Mutating a nanobody against ribosomal protein uS9

The target is small ribosomal subunit protein uS9 from Planctomycetota: MVAVKKDKINGDALGTGRRKSSIARVRVRAGSGKVTINRKPLEAYFVNDQDREAIVQTLESCSVREAVDVLVRVHGGGTTGQAGAVRMGLARALVSFNEEHFHTLRDGDFLTRDSRMKERKKPGLRGARRGVQFSKR

The starting nanobody, numbered sequentially along its chain, is: QVQLQESGGGLVQAGGSLRLSCAASGSISNIVYMGWYRQAPGKEREFVAAILSNGNINYADSVKGRFTISRDNAKNTVYLQMNSLKPEDTAVYYCAVLVYRGKYILYWGQGTQVTVSS

All structures and binding outcomes described here are computational predictions, and none comes from an assay.

The first design, N54Y/Y104K, leaves predicted binding about unchanged. In CDR3, Y104 lies against the target's C62, S63, V64 and H101 and hydrogen-bonds to H101. Lysine keeps that bond and the packing on S63 and V64, while Y54 in CDR2 only grazes the target. The aromatic ring at 104 therefore seems dispensable. The starting nanobody remains the best design so far.

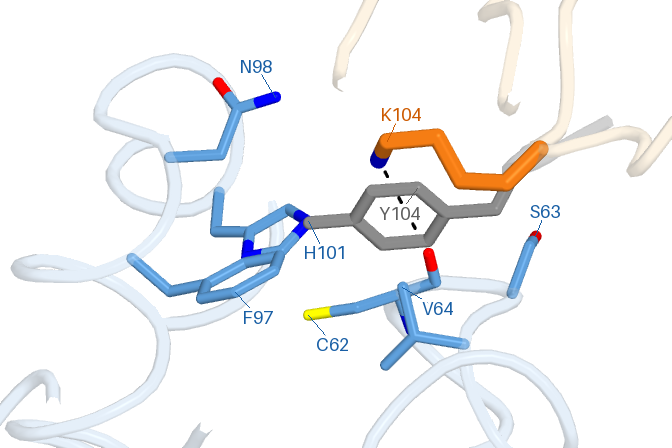
Y104K near the target's C62, S63, V64 and H101, with the old side chain gray, the new one orange and target residues blue. Each close-up shows one of several predicted models, with close polar atoms joined by dashes; some don't hold up in repeat predictions, and the text doesn't count them.

I31L/N58D underperforms the starting nanobody in silico. Position 31 in CDR1 makes no steady contact with either side chain. In CDR2, aspartate preserves N58's packing on the target's R29 and A30 and its hydrogen bond to the A30 backbone, but it brings a negative charge close to the target's D12. The pose shifts, plausibly through repulsion.

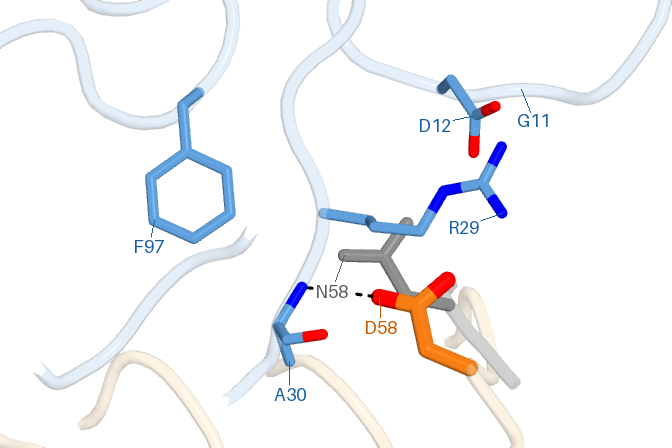
N58D with the target's D12, R29 and A30.

With A50E/Y104R, predicted binding is greatly reduced, and the model cannot place the nanobody reliably. A50 in CDR2 originally just brushes the target's A30. A larger, charged glutamate may fit poorly there, although the arginine replacing Y104 could also contribute.

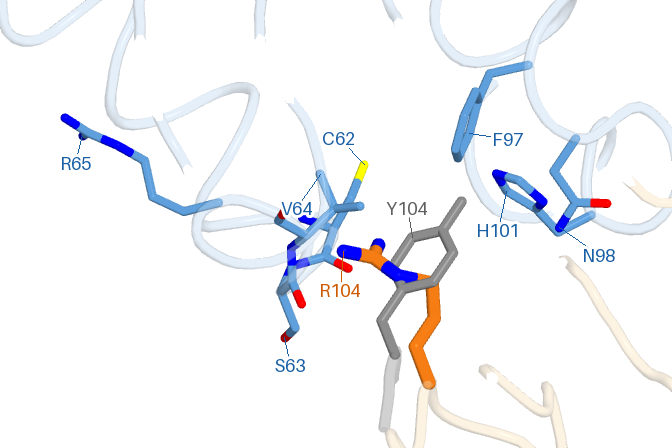
Y104R laid onto the earlier pose, near the target's C62, V64, R65 and H101.

L98R/Y104K is predicted to be very harmful, again yielding no dependable pose. Since Y104K was tolerated alongside N54Y, suspicion falls on L98R. This CDR3 leucine rests on the target's A67, whose methyl group offers nothing to offset a partly buried charge.

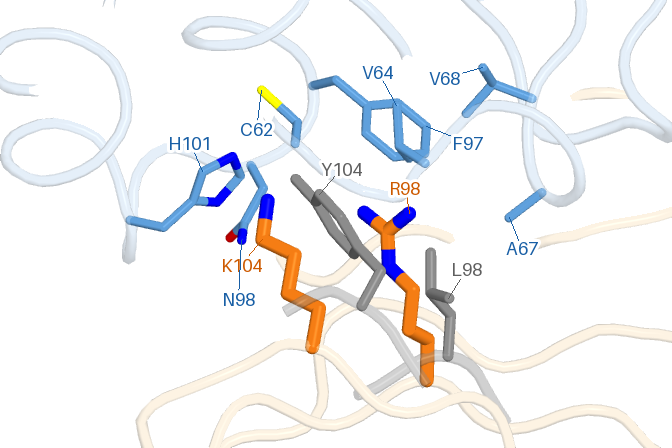
L98R/Y104K laid onto the earlier pose, near the target's V64, A67, F97 and H101.

Y33W/N58L underperforms by a wide margin in silico, and its position on the target is uncertain. Y33 in CDR1 normally packs against the target's A30 and F97 and hydrogen-bonds to the A67 backbone. Tryptophan is bulkier and lacks the hydroxyl, while leucine cannot make N58's hydrogen bond to the target's A30. Either change could matter.

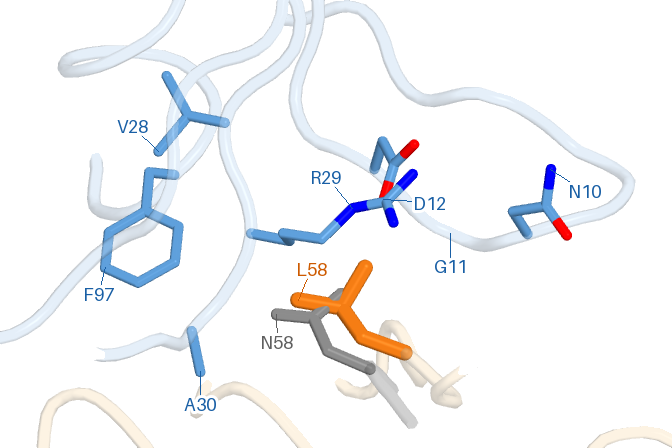
N58L with the target's D12, R29 and A30.

Predicted binding is reduced for Y33L/N56D. Leucine still touches the target's A30 but gives up the F97 contact and the hydrogen bond to A67. In CDR2, N56 packs on the target's G11 and hydrogen-bonds to its backbone, whereas aspartate hardly reaches it. The nanobody's N58 also leaves the target's R29. Both mutations thin the interface, so the starting sequence stays in place.

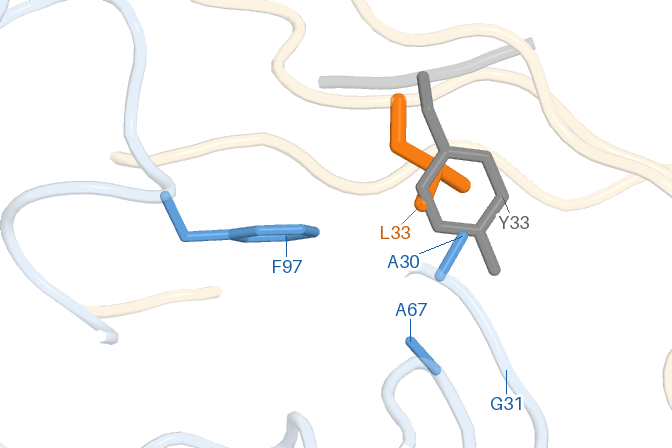
Y33L with the target's A30, A67 and F97.

G102R/Y104S is predicted to be helpful. Serine gives up most of the tyrosine's packing, retaining the target's S63, and hydrogen-bonds to the backbone of the target's C62. A small polar residue may let CDR3 settle against this helix end. R102 has no steady contact, though replacing a flexible glycine could shape the loop, so the credit cannot be divided. This becomes the best design so far, and both mutations carry forward.

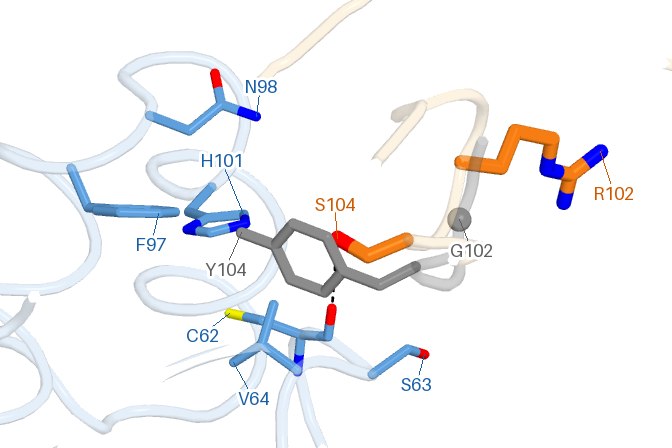
G102R/Y104S with the target's C62, S63, V64 and H101.

Added to that design, A50P/Y100R greatly reduces predicted binding. Y100 in CDR3 packs on the target's E100 and H101 and hydrogen-bonds to T104 and the E100 backbone. Arginine instead engages the target's N98 and E100. Proline presses on the target's A30 and the pose shifts: CDR3 gains contacts, but the nanobody's F47, L52 and N56 all lose some. Proline may distort the strand leading into CDR2.

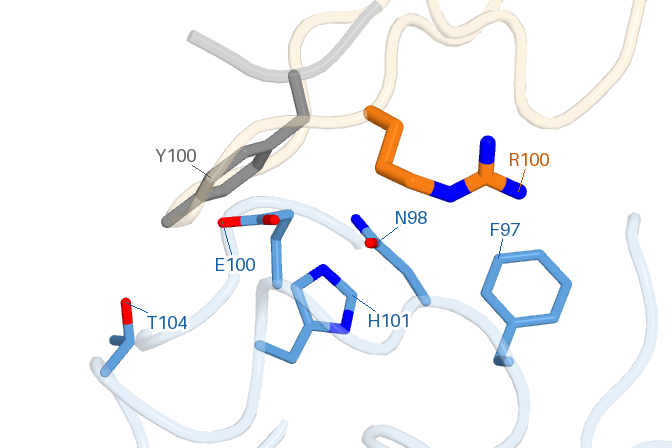
Y100R with the target's N98, E100, H101 and T104.

L98F/K103R underperforms the best design so far in silico. Phenylalanine keeps the leucine's contact with the target's A67 and adds V64, while CDR3 position 103 only skims the target's S63 as either lysine or arginine. The contacts do not explain the decline, a reminder that more packing need not mean a better fit.

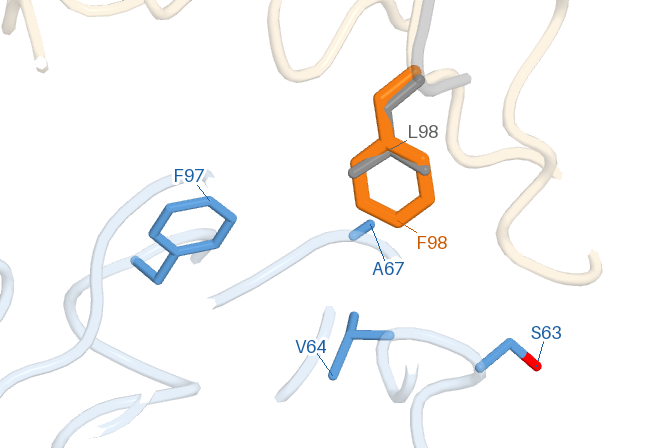
L98F with the target's V64, A67 and F97.

The pair N58D/S104L is predicted to be very harmful. Aspartate again sits near the target's D12, and it loses N58's contact with R29 and a hydrogen bond to the N10 backbone. Leucine packs on the target's V64 and H101 but forfeits the serine's bond to C62, and the nanobody's Y100 leaves H101. Repulsion and lost polar contacts probably combine.

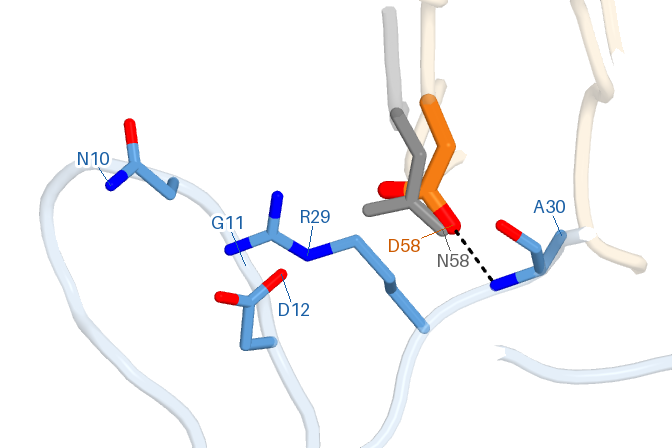
N58D with the target's N10, D12, R29 and A30.

Y100L/L106G is predicted to be harmless, with no clear gain. Leucine retains only the tyrosine's packing on the target's E100, and glycine removes L106's contact with the target's A67. As the pose shifts, the nanobody's N58 picks up the target's G11 backbone and A30, which may compensate. Neither mutation is carried forward.

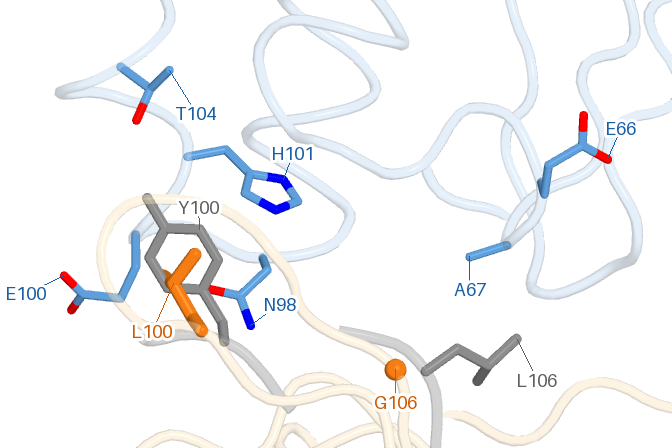
Y100L/L106G with the target's A67, E100, H101 and T104.

Predicted binding is improved by L52Y/N58H. In CDR2, tyrosine keeps L52's contact with the target's F97, adds packing on A30 and hydrogen-bonds to the A30 backbone. Histidine stays against the target's R29 but drops the asparagine's backbone bonds, and the nanobody's N56 loses its bond to G11. Y52 thus appears to take over the hold on A30, although neither mutation is tested alone. Both join the best design so far.

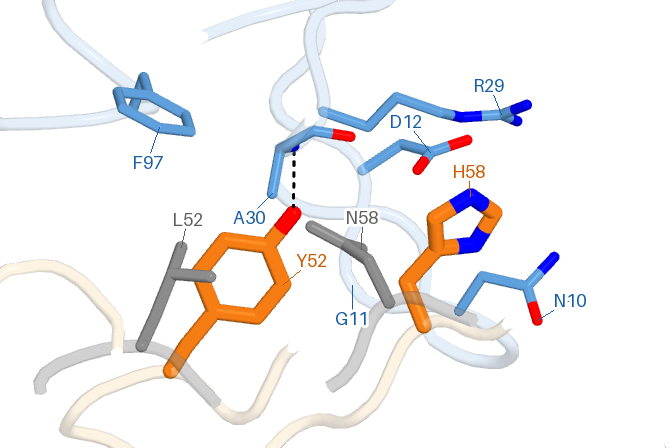
L52Y/N58H with the target's R29, A30 and F97.

V32F/Y100K falls far short of this new design in silico. Phenylalanine in CDR1 touches the target's F97 just as valine does, adding bulk without a new partner. Lysine trades Y100's contacts with the target's E100 and H101 for N98. The nanobody's N56 and S104 also lose packing, on the target's G11 and S63 respectively, and new backbone hydrogen bonds from CDR3 apparently do not make up for the losses.

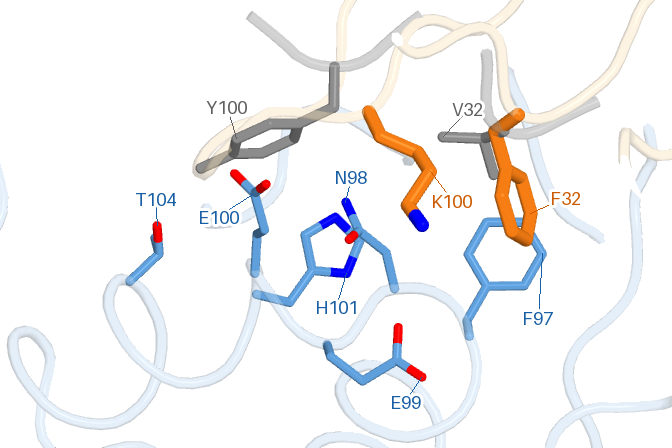
V32F/Y100K with the target's F97, N98, E100 and H101.

For A50L/Y100F, predicted binding is sharply reduced. The nanobody adopts a different pose, with L50 grazing the target's A67 instead of A30, and F100 on the target's H103 and T104 instead of E100 and H101. Leucine at 100 was tolerated earlier without a hydroxyl, so crowding at position 50 is the likelier cause.

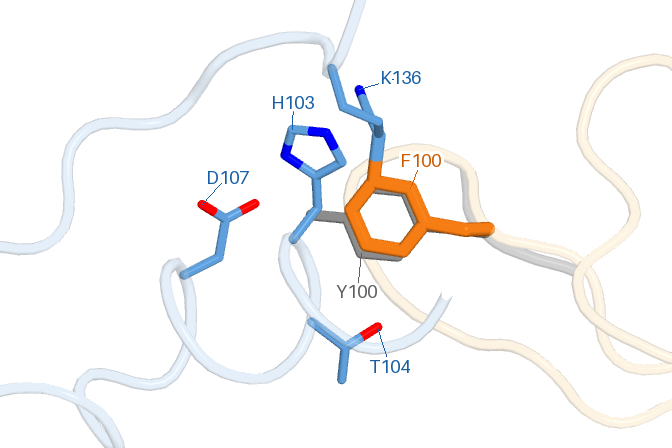
Y100F near the target's H103 and T104, with the old nanobody laid onto the new pose.

A50I/Y52T is predicted to be very harmful, and no reliable pose emerges. Threonine is probably too short to reproduce Y52's contacts with the target's A30 and F97, and isoleucine again enlarges position 50. Every replacement of A50 has come with a large decline, always alongside another mutation, which suggests there is little room here.

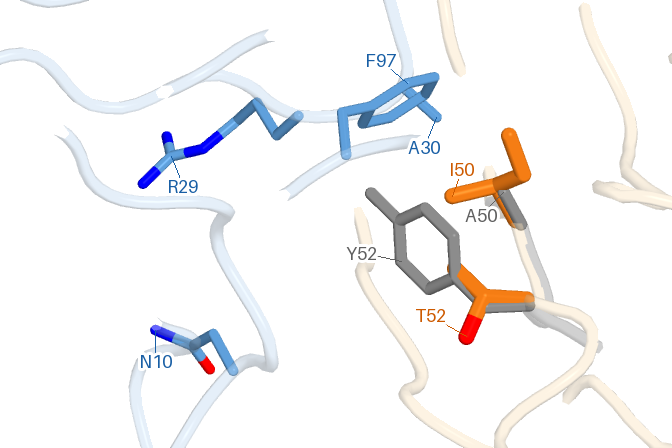
A50I/Y52T laid onto the earlier pose, near the target's R29, A30 and F97.

L98Y/Y100R underperforms in silico. Tyrosine keeps L98's contacts with the target's A67 and F97, adds V64 and N98, and hydrogen-bonds to H101. Arginine lies against the target's N98 and E100, without Y100's backbone bond. Meanwhile the nanobody's Y52 loses its packing on the target's A30, and S104 leaves S63. As with phenylalanine, a ring at 98 may gain local contacts at the expense of the wider fit.

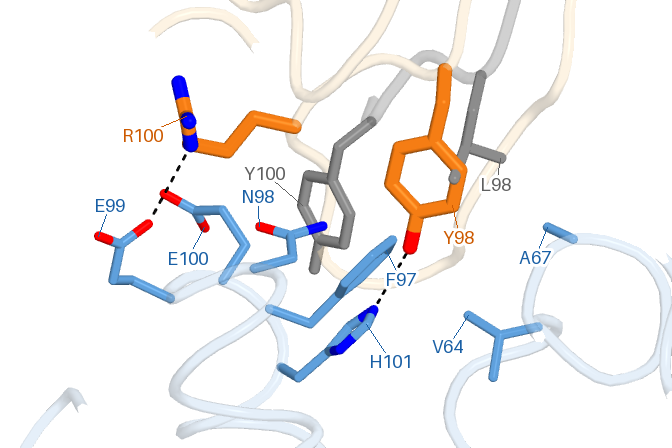
L98Y/Y100R with the target's V64, A67, F97, N98, E100 and H101.

N56F/Y100R outperforms the best design so far in silico. Where N56 touches only the target's G11, phenylalanine spreads along the loop from K8 through I9 and N10 to G11, offering it a broad nonpolar face. R100 again packs on the target's N98 and E100, whose negative charge may suit it. The nanobody's R101 gains a backbone hydrogen bond to the target's N98 and R102 reaches H103, though Y52 leaves F97 and S104 leaves S63. Y100R also appeared in two poorer designs, so N56F looks the likelier source of the gain, but it is not isolated. Both mutations are kept.

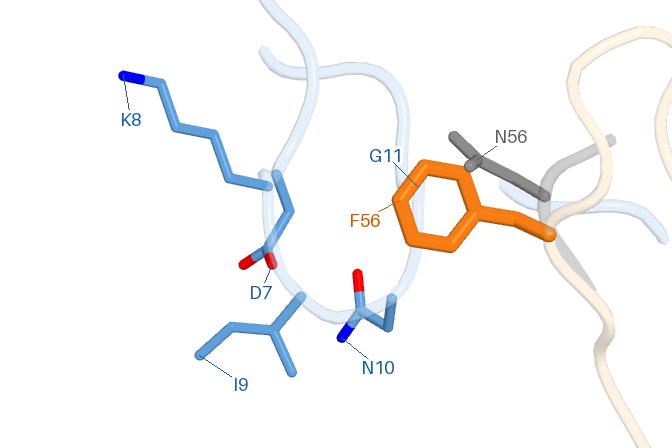
N56F with the target's K8, I9, N10 and G11.

This design is the best overall. It carries L52Y/N56F/N58H/Y100R/G102R/Y104S, has a confidently modelled interface, and greatly outperforms the starting nanobody in silico.

Its sequence is: QVQLQESGGGLVQAGGSLRLSCAASGSISNIVYMGWYRQAPGKEREFVAAIYSNGFIHYADSVKGRFTISRDNAKNTVYLQMNSLKPEDTAVYYCAVLVRRRKSILYWGQGTQVTVSS

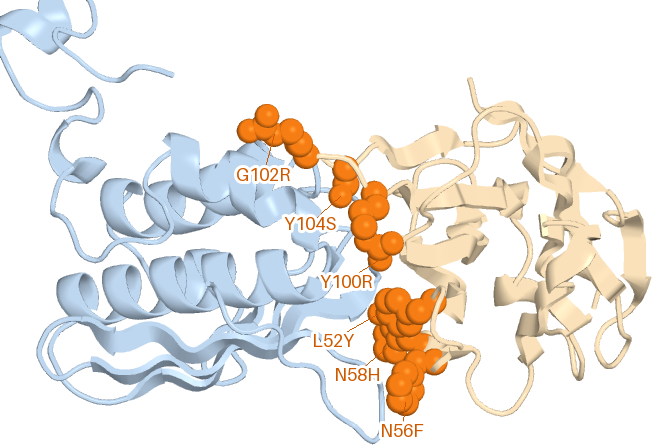
The final complex, with the target pale blue, the nanobody pale orange and the side chains that differ from the start as orange spheres.

Against this target, the predictions favor aromatic side chains around A30, G31 and the K8 to G11 loop. The nanobody's Y33 bridges A30 and F97 while hydrogen-bonding to the A67 backbone, framework Y37 and F47 cover G31, Y52 bonds to the A30 backbone, and F56 lies along the loop. Histidine at 58 fits beside the target's R29.

At the target's A67 and F97, the predictions favor moderate nonpolar side chains, as in the nanobody's V32 and L98. The rest of CDR3 supplies polar contacts: a small serine at 104 ends up hydrogen-bonding to the target's C62, N98 and H101, while arginines at 100 and 102 lie against the target's E100 and H103. Position 100 accepts different side chains depending on the accompanying mutation.

The predictions disfavor anything larger than alanine at nanobody position 50, a negative charge at 58 near the target's D12, a ring or a charge at 98, and replacement of Y33. Because the mutations come in pairs, these preferences are inferences, best supported where a pattern recurs with different partners.